# Designing a nanobody against a PanZ acetyltransferase domain

How does a binder grip a surface made of loop backbone, acidic side chains and scattered hydrophobic groups? Polar groups that lose their water need replacement partners, while nonpolar groups need a close fit. This is the problem posed by our site on a PanZ acetyltransferase (GNAT) domain-containing protein from Gammaproteobacteria. All structures and binding changes here are computational predictions, not observations.

Target: MPVVAEIVSEPSAQDLIDLKKTYENQDDWLQKAVAGDDMVVAGRFNDRLVCAFVLRNEADHWVLEKLQVREITRRRGVARQTLNSALKTLGFERPISADLSNHPELTDLFTELGFEATNEKTYQWQP

Starting nanobody: DVQLQASGGGSVQAGGSLRLSCVASQNIRRFYAMGWYRQVPGSQRERVALINGGITNYAGSVEGRFTISRDNAKNSIYLQMNNLKPEDSAVYYCRARSTGSYWGQGTQVTVSS

A model of the two together, with the target as the first chain:
């Protein structure tokens, strides 16, 4: 069963537990993201949230931040499936950029998903 | 196509209450964030209240007095405004966010001394 992406809009109590476990090394990230106009996208597998990332809302594009896979399921396959599902199914109409300077190990994944380098460390997906 | 219809504005004396409603033409479960904004002539719209990811946030000037709520069965959000002050007078707009952004037309709130 694949990981399916969804926009977090009305998380259940279990969904909130899963998100907190995904981001155990980040203080109050969910509160900070949802205090603004940011979108939280999560990957669901066997009715549990196993991956998440934040899309920060800029006027003409999204900035992808805080991509994280739950520690017990940490695999590039989960991140890839979540991102692929999101890009193909959630109807994004604006570009999505990502700064991979602190995560050069992810450049192959992002290029496989259709992101292209816009400068030495920034990658962008076009809808 | 998403349409948002805001209503419930009116005139009230300071200390009074009003309840604004915003009805969406589509199932609001599709929106990750919905909120209320207000604008006085000559100023930019300011965010007053927001539900994002199931969590509520308020502007400091209204915290403790205003409550945003969401009713999926009625495809609506509400803004309960208590202890209204003259500085709350504005046109109030609802907004919904998915991968796009949608605004309702405004509803006027006027608070007199």
């Amino acid at each position: 069963m694949p990981v399916v992406a969804e926009i977090v809009s009305e998380p259940s109590a279990q969904d909130l537990i899963d998100l907190k476990k995904t981001y155990e090394n980040q203080d109050d990230w969910l509160q900070k993201a949802v205090a603004g106009d940011d979108m939280v996208v999560a990957g669901r597998f066997n009715d549990r949230l196993v991956c998440a990332f934040v899309l920060r809302n800029e006027a003409d594009h999204w900035v992808l931040e805080k991509l994280q896979v739950r520690e017990i399921t940490r695999r590039r396959g989960v991140a890839r499936q979540t991102l692929n599902s999101a890009l193909k199914t959630l109807g994004f109409e604006r570009p999505i950029s990502a700064d991979l300077s602190n995560h050069p190990e992810l450049t192959d994944l992002f290029t496989e998903l259709g992101f292209e380098a816009t400068n030495e460390k920034t990658y962008q997906w076009q809808p | 196509d998403v349409q948002l219809q805001a209503s419930g504005g009116g005139s009230v004396q300071a200390g009074g209450s009003l309840r604004l409603s915003c009805v969406a033409s589509q199932n609001i479960r599709r929106f990750y964030a919905m909120g209320w904004y207000r604008q006085v002539p000559g100023s930019q719209r300011e965010r007053v209240a927001l539900i994002n990811g199931g969590i509520t946030n308020y502007a400091g000037s209204v915290e403790g007095r205003f409550t945003i709520s969401r009713d999926n069965a009625k495809n609506s959000i509400y803004l309960q405004m208590n202890n209204l002050k003259p500085e709350d007078s504005a046109v109030y707009y609802c907004r919904a966010r998915s991968t796009g952004s949608y605004w309702g037309q405004g509803t006027q709130v006027t608070v007199s001394s």

Numbering runs sequentially along each chain, without an antibody scheme. The nanobody's CDR1 lies against target Ile7, Ser9 and Asp37 to Met39. CDR2 meets the helix bearing Val34 and the loop after it, CDR3 reaches Asp37, Gly91 and Phe92, and the framework engages Glu10. Each candidate is made from the working design, the best so far, and compared with it.

## Arg97 to Ile

Binder Arg97, in CDR3, forms a salt bridge with target Asp37 but lies near the like charge of target Arg94. Introduce Ile and you get a decline in predicted binding. The model cannot place this candidate reliably, so its contacts are unknown. Plausibly, a short branched hydrocarbon offers the carboxylate too little in return for the salt bridge. Arg97 stays.

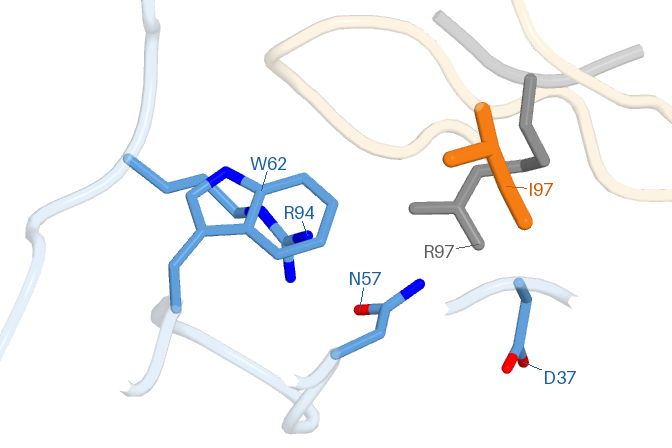
Arg97 to Ile near target Asp37 and Arg94, with the old side chain gray, the new one orange and target residues blue. Only one of the repeated predictions is pictured each time, with dashes for its possible hydrogen bonds; a bond that most other predictions lack is treated as absent in the text.

## Asn52 to Arg

Binder Asn52, in CDR2, rests against target Val34 and hydrogen-bonds to the backbone of Gly36 and Asp38. The Arg variant is predicted to bind more weakly than the working design and is set aside. Arg keeps Val34 and Asp38 but trades Gly36 for the backbone of Ala33. The backbone bond to target Ser9 also moves from binder Gly54 to Gly53, suggesting that the longer side chain displaces CDR2.

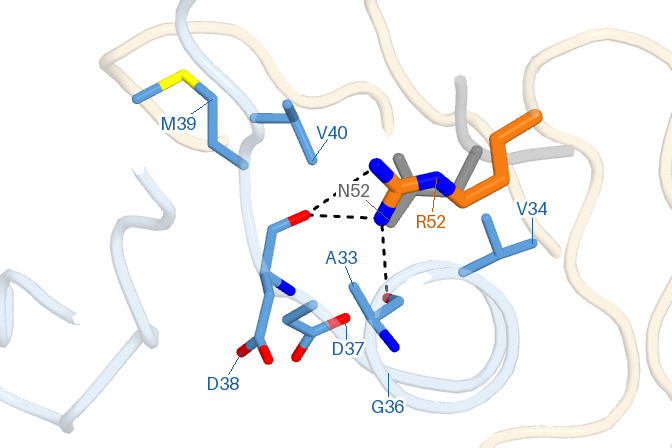
Asn52 to Arg beside target Ala33, Val34, Gly36 and Asp38.

## Gly54 to Trp and Thr99 to Phe

Binder Gly54, in CDR2, makes that backbone bond to target Ser9. Thr99, in CDR3, touches target Gly91 and Phe92 and hydrogen-bonds to the Gly91 backbone. With Trp54 and Phe99, the binder is a comparable predicted hit, so the working design stands.

Trp54 covers a hydrophobic patch including target Val8, Leu16, Leu19, Leu30 and Val40, while Phe99 meets Ile7, Met39, Leu90 and Phe92. Both original hydrogen bonds disappear, however. New packing may offset lost polar contacts, but the two changes cannot be judged separately.

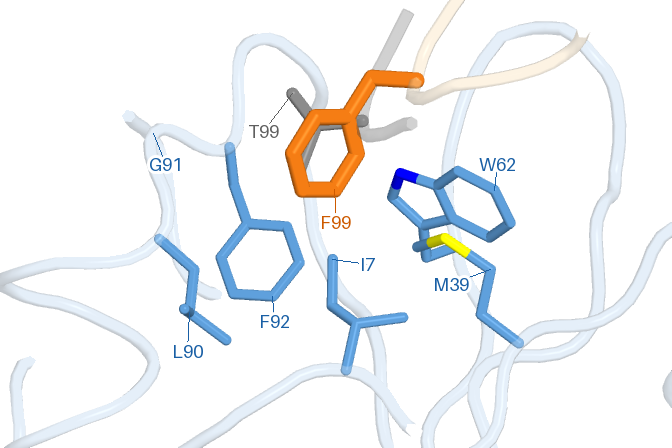
Thr99 to Phe among target Ile7, Met39, Leu90 and Phe92.

## Asn52 to Gln

Gln keeps the amide with which binder Asn52 bonds to target Gly36 and Asp38, but adds a methylene. If it is introduced, the predicted verdict is impairment. The Val34 and Asp38 contacts survive, the Gly36 bond goes, and the Ser9 bond again shifts to binder Gly53. Reach seems to matter as well as the functional group, and Asn stays.

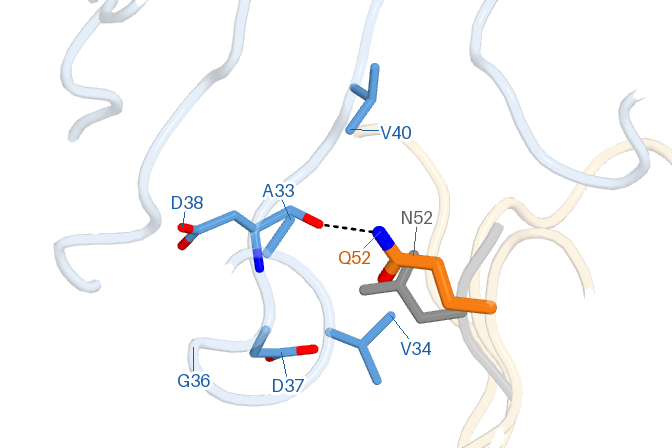
Asn52 to Gln beside target Val34, Gly36 and Asp38.

## Tyr32 to His and Asn57 to Met

Binder Tyr32, in CDR1, nestles among target Ile7, Ser9, Asp37, Asp38 and Met39 and hydrogen-bonds to the Asp37 backbone. Binder Asn57, in CDR2, touches target Ala35. Introduce His32 and Met57 and predicted binding falls steeply, with no dependable structure to inspect. Losing Tyr's extensive contacts is a reasonable suspect, although Met57 may contribute. Neither change is kept.

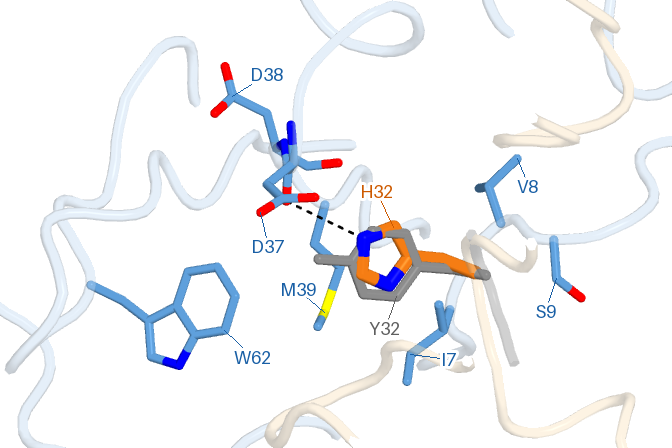
Tyr32 to His among target Ile7, Ser9, Asp37, Asp38 and Met39.

## Asn52 to Thr

Binder Asn52 spans two backbone partners, target Gly36 and Asp38. Here the Thr variant is assessed, and its computed binding is far weaker than the working design's. Its placement is uncertain. Thr is polar, but its short, branched side chain probably cannot reproduce the amide's pair of bonds, and the change is dropped.

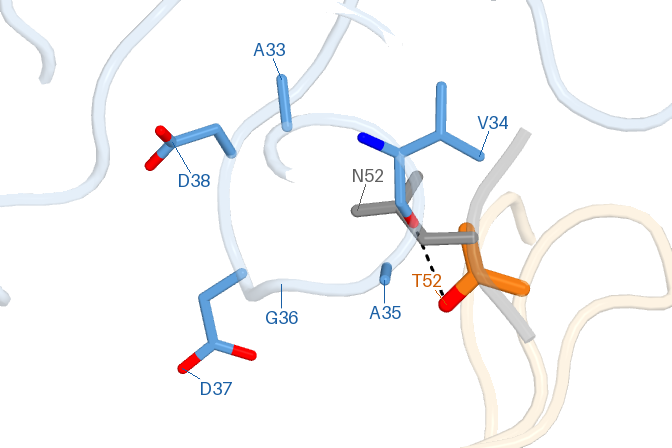
Asn52 to Thr near target Val34, Gly36 and Asp38.

## Asn52 to Lys

Lys puts a flexible amine where binder Asn52 meets target Val34, Gly36 and Asp38. This binder is a weaker predicted hit and is not retained. Notice that Lys keeps all three contacts and adds a bond to the Ala33 backbone. Elsewhere, binder Gly54 loses target Ser9, and binder Arg47 and Asn57 lose Ala35. A long side chain may satisfy local partners at its neighbors' expense.

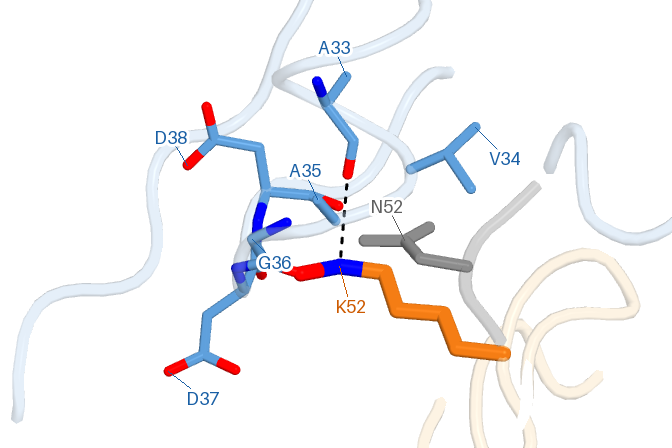
Asn52 to Lys beside target Ala33, Val34, Gly36 and Asp38.

## Gly53 to Leu

Binder Gly53, in CDR2, only grazes target Val8, Ser9, Pro11 and Val34. If Leu is introduced, the predicted verdict is improvement. Leu packs against Val8, Ser9, Val34 and Val40, probably burying nonpolar surface that Gly left uncovered, and no other contact is lost. This candidate becomes the working design.

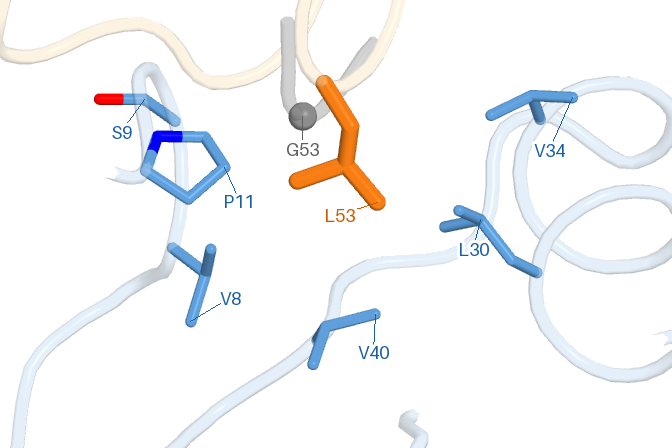
Gly53 to Leu among target Val8, Ser9, Val34 and Val40.

## Arg97 to Tyr

Binder Arg97 both lies against target Asp37 and pairs with its charge, with target Arg94 nearby. Introduce Tyr and you get a gain in predicted binding, which is carried forward. Tyr still packs on Asp37, although the salt bridges from both position 97 and binder Arg95 vanish. Relief of repulsion from Arg94 may help, but Ile removed the charge too. The likely distinction is a long, flat side chain that preserves the packing.

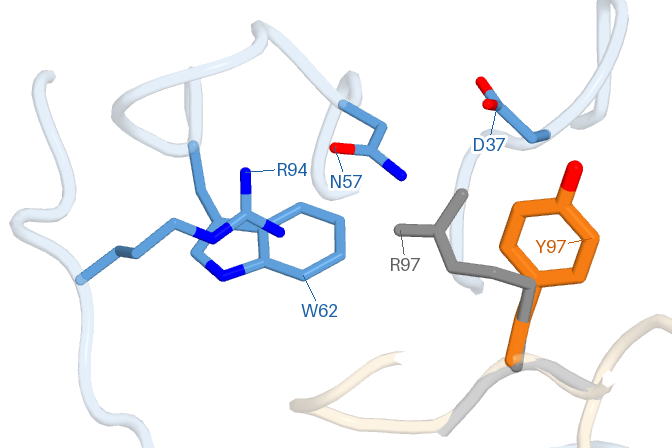
Arg97 to Tyr near target Asp37 and Arg94.

## Thr99 to Gly

Binder Thr99 hydrogen-bonds to the backbone of target Gly91 and packs against Gly91 and Phe92. The Gly variant is expected to bind far more weakly, so Thr stays. Gly merely brushes target Ile7, Met39 and Trp62. Unlike the earlier Phe, it supplies no packing to replace what is lost, and it may also loosen CDR3.

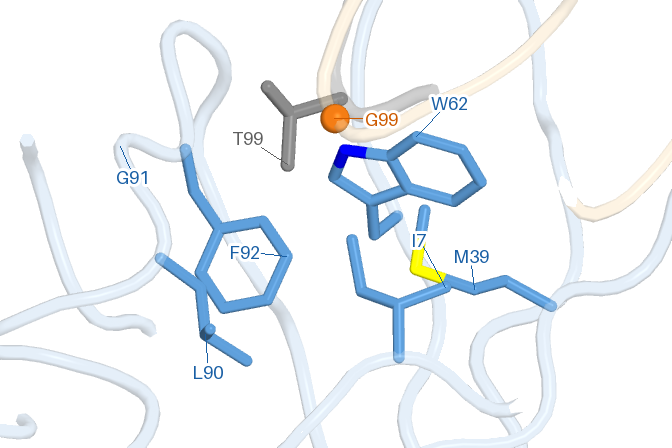
Thr99 to Gly near target Ile7, Met39, Gly91 and Phe92.

## Asn52 to Val

Val places a branched hydrocarbon where binder Asn52 touches target Val34 and bonds to Gly36 and Asp38. This binder is a much weaker predicted hit, with no trustworthy binding geometry, and is discarded. Val's side chain cannot hydrogen-bond, so it would presumably leave the target backbone without a partner.

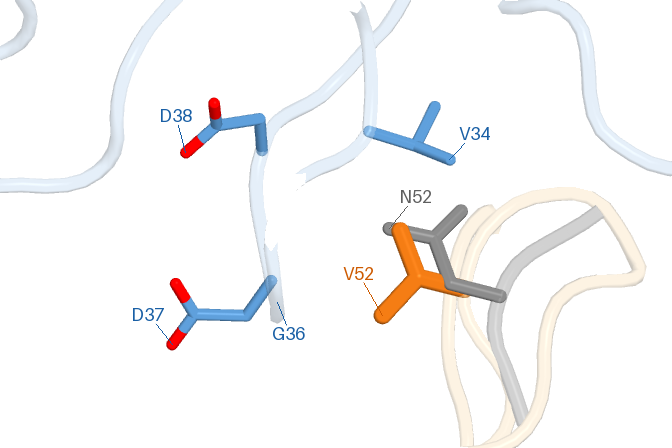
Asn52 to Val, laid onto the earlier design's pose, near target Val34, Gly36 and Asp38.

## Arg29 to Lys and Gly100 to Val

Binder Arg29, in CDR1, has a backbone hydrogen bond with target Ser9 and rests on Glu10. Gly100, in CDR3, has no lasting target contact. If Lys29 and Val100 are introduced, the computed verdict is improvement, and both enter the working design.

Lys preserves Arg's contacts, while Val packs on target Glu93. Binder Thr99 gains target Leu90, though Leu53 loses Val40. Added CDR3 packing is a plausible explanation, but neither change is tested alone.

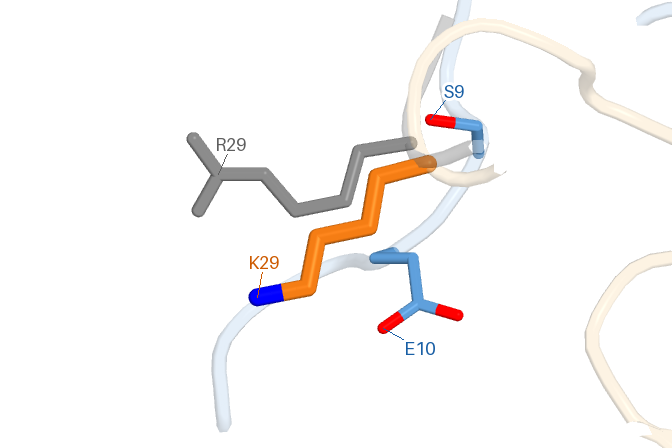
Arg29 to Lys beside target Ser9 and Glu10.

## Asn52 to Pro

Binder Asn52 still bridges the backbone of target Gly36 and Asp38. Introduce Pro and you get a large decline in predicted binding, with the complex too uncertain to interpret. Pro has no hydrogen-bond donor and restricts the backbone, either of which could disrupt CDR2. Asn remains.

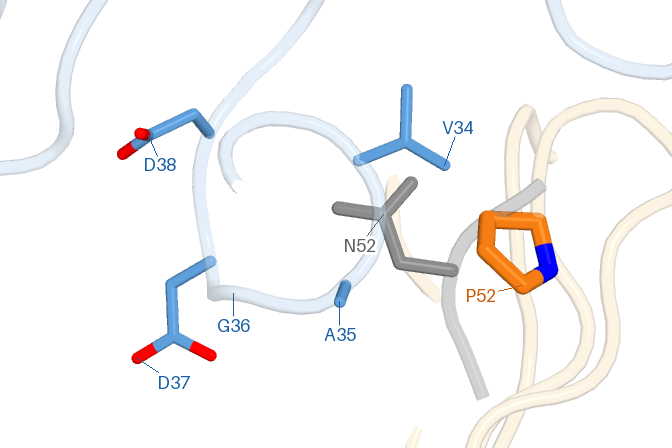
Asn52 to Pro near target Val34, Gly36 and Asp38.

## Tyr32 to Ala

Binder Tyr32 contacts target Ile7, Ser9 and Asp37 to Met39. The Ala variant's modelled binding is far weaker than the working design's, and it is set aside. Of Tyr's partners only Met39 remains, and binder Leu50 also loses target Gly36 and Asp37. A restored salt bridge from binder Arg95 to Asp37 apparently cannot compensate for the missing ring and hydrogen bond.

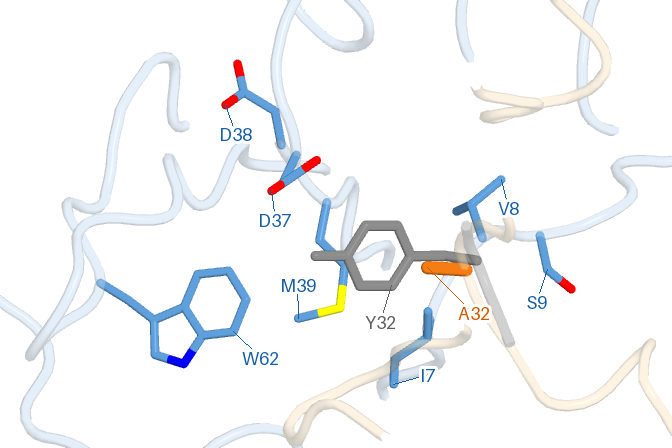
Tyr32 to Ala among target Ile7, Ser9, Asp37, Asp38 and Met39.

## Phe31 to Tyr and Tyr97 to Ser

Binder Phe31, in CDR1, just skims target Ser9, while Tyr97 packs on Asp37. With Tyr31 and Ser97, the binder is a weaker predicted hit, and neither change is kept. Tyr31 remains marginal and Ser97 makes no persistent contact. Target Asp37 also exchanges its salt bridge with binder Arg47 for one with Arg95. Lost packing at position 97 is the likelier cause, though it is not isolated.

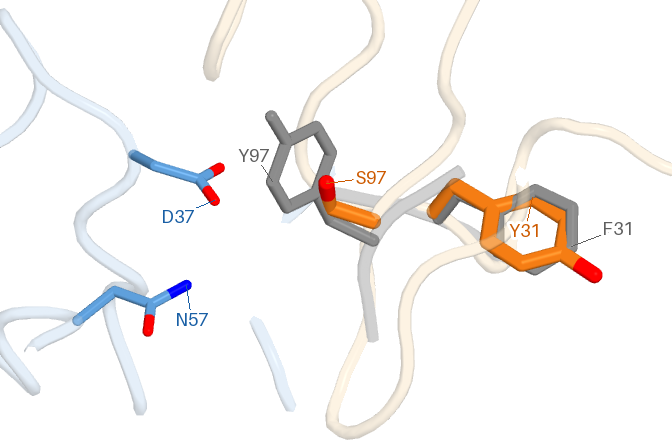
Tyr97 to Ser and Phe31 to Tyr, shown with target Asp37 and Asn57.

## Tyr32 to Ile

Binder Tyr32 combines packing around target Ile7 and Met39 with a bond to the Asp37 backbone. If Ile is introduced, the predicted verdict is severe impairment, and no reliable arrangement emerges. Hydrophobicity alone seems insufficient, since Ile lacks both the flat ring and the hydroxyl. Tyr stays.

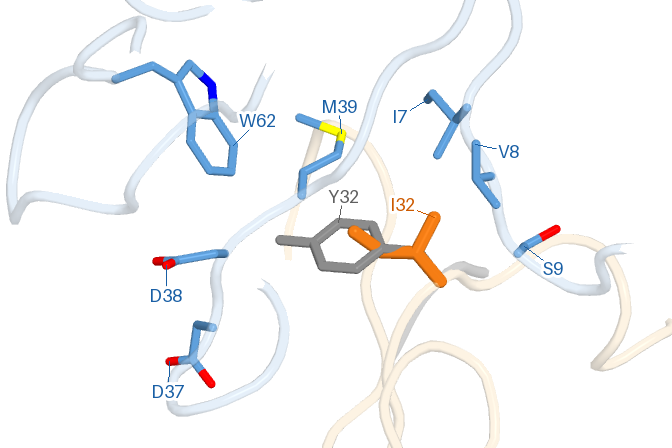
Tyr32 to Ile among target Ile7, Ser9, Asp37 and Met39.

## Leu53 to Phe

Binder Leu53 packs against target Val8, Ser9 and Val34. Introduce Phe and you get essentially no shift in predicted binding, so Leu is retained. Phe reaches further, to Pro11, Leu16, Leu19, Leu30 and Val40, but binder Lys29 loses Ser9 and Glu10, and Leu50 loses Asp37. The extra burial may be cancelled by those losses.

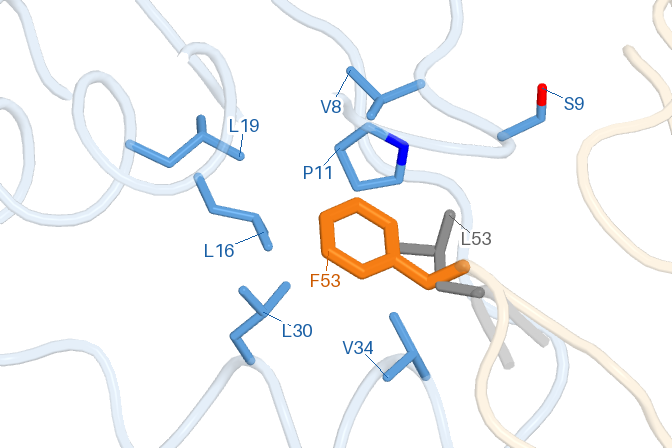
Leu53 to Phe among target Val8, Pro11, Leu16, Leu19, Leu30 and Val34.

## What this target wants from a binder

The best design carries Arg29 to Lys, Gly53 to Leu, Arg97 to Tyr and Gly100 to Val. It is predicted to bind far better than the starting nanobody, with a confidently modelled interface.

Final nanobody: DVQLQASGGGSVQAGGSLRLSCVASQNIKRFYAMGWYRQVPGSQRERVALINLGITNYAGSVEGRFTISRDNAKNSIYLQMNNLKPEDSAVYYCRAYSTVSYWGQGTQVTVSS

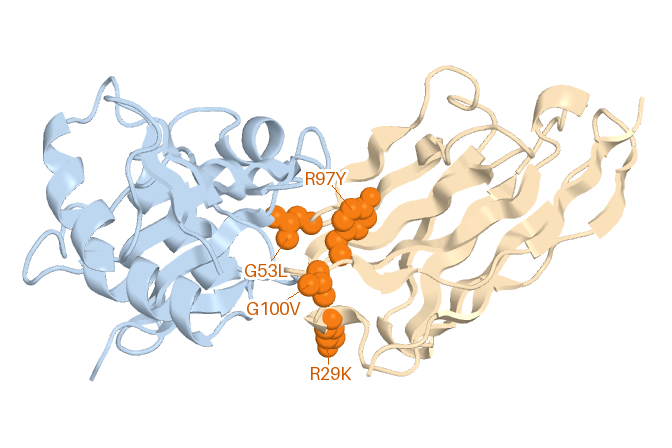
The final complex, with the target pale blue, the binder pale orange and side chains that differ from the start as orange spheres.

The predictions favor precise recognition of the target loop from Gly36 to Met39. Binder position 32 wants Tyr, combining broad packing with a hydrogen bond to the target backbone. Position 52 wants the short amide of Asn: longer polar residues score worse, and Thr, Val and Pro much worse.

Around that core, the predictions favor a hydrophobic side chain at binder position 53, where Leu suffices and Phe adds nothing overall. At 97 they prefer Tyr against target Asp37, even over a salt bridge. Position 99 needs a side chain to engage target Leu90 to Phe92, as Thr does. Lys29 and Val100 are supported only as a pair. Framework Arg47 pairs with target Asp37, and Arg70 and Asn72 with Glu10, although none is varied here.

The changes to avoid, on these predictions, are replacing binder Tyr32 or Asn52, stripping the side chain from position 99, and adding bulk that costs neighboring residues their hydrogen bonds.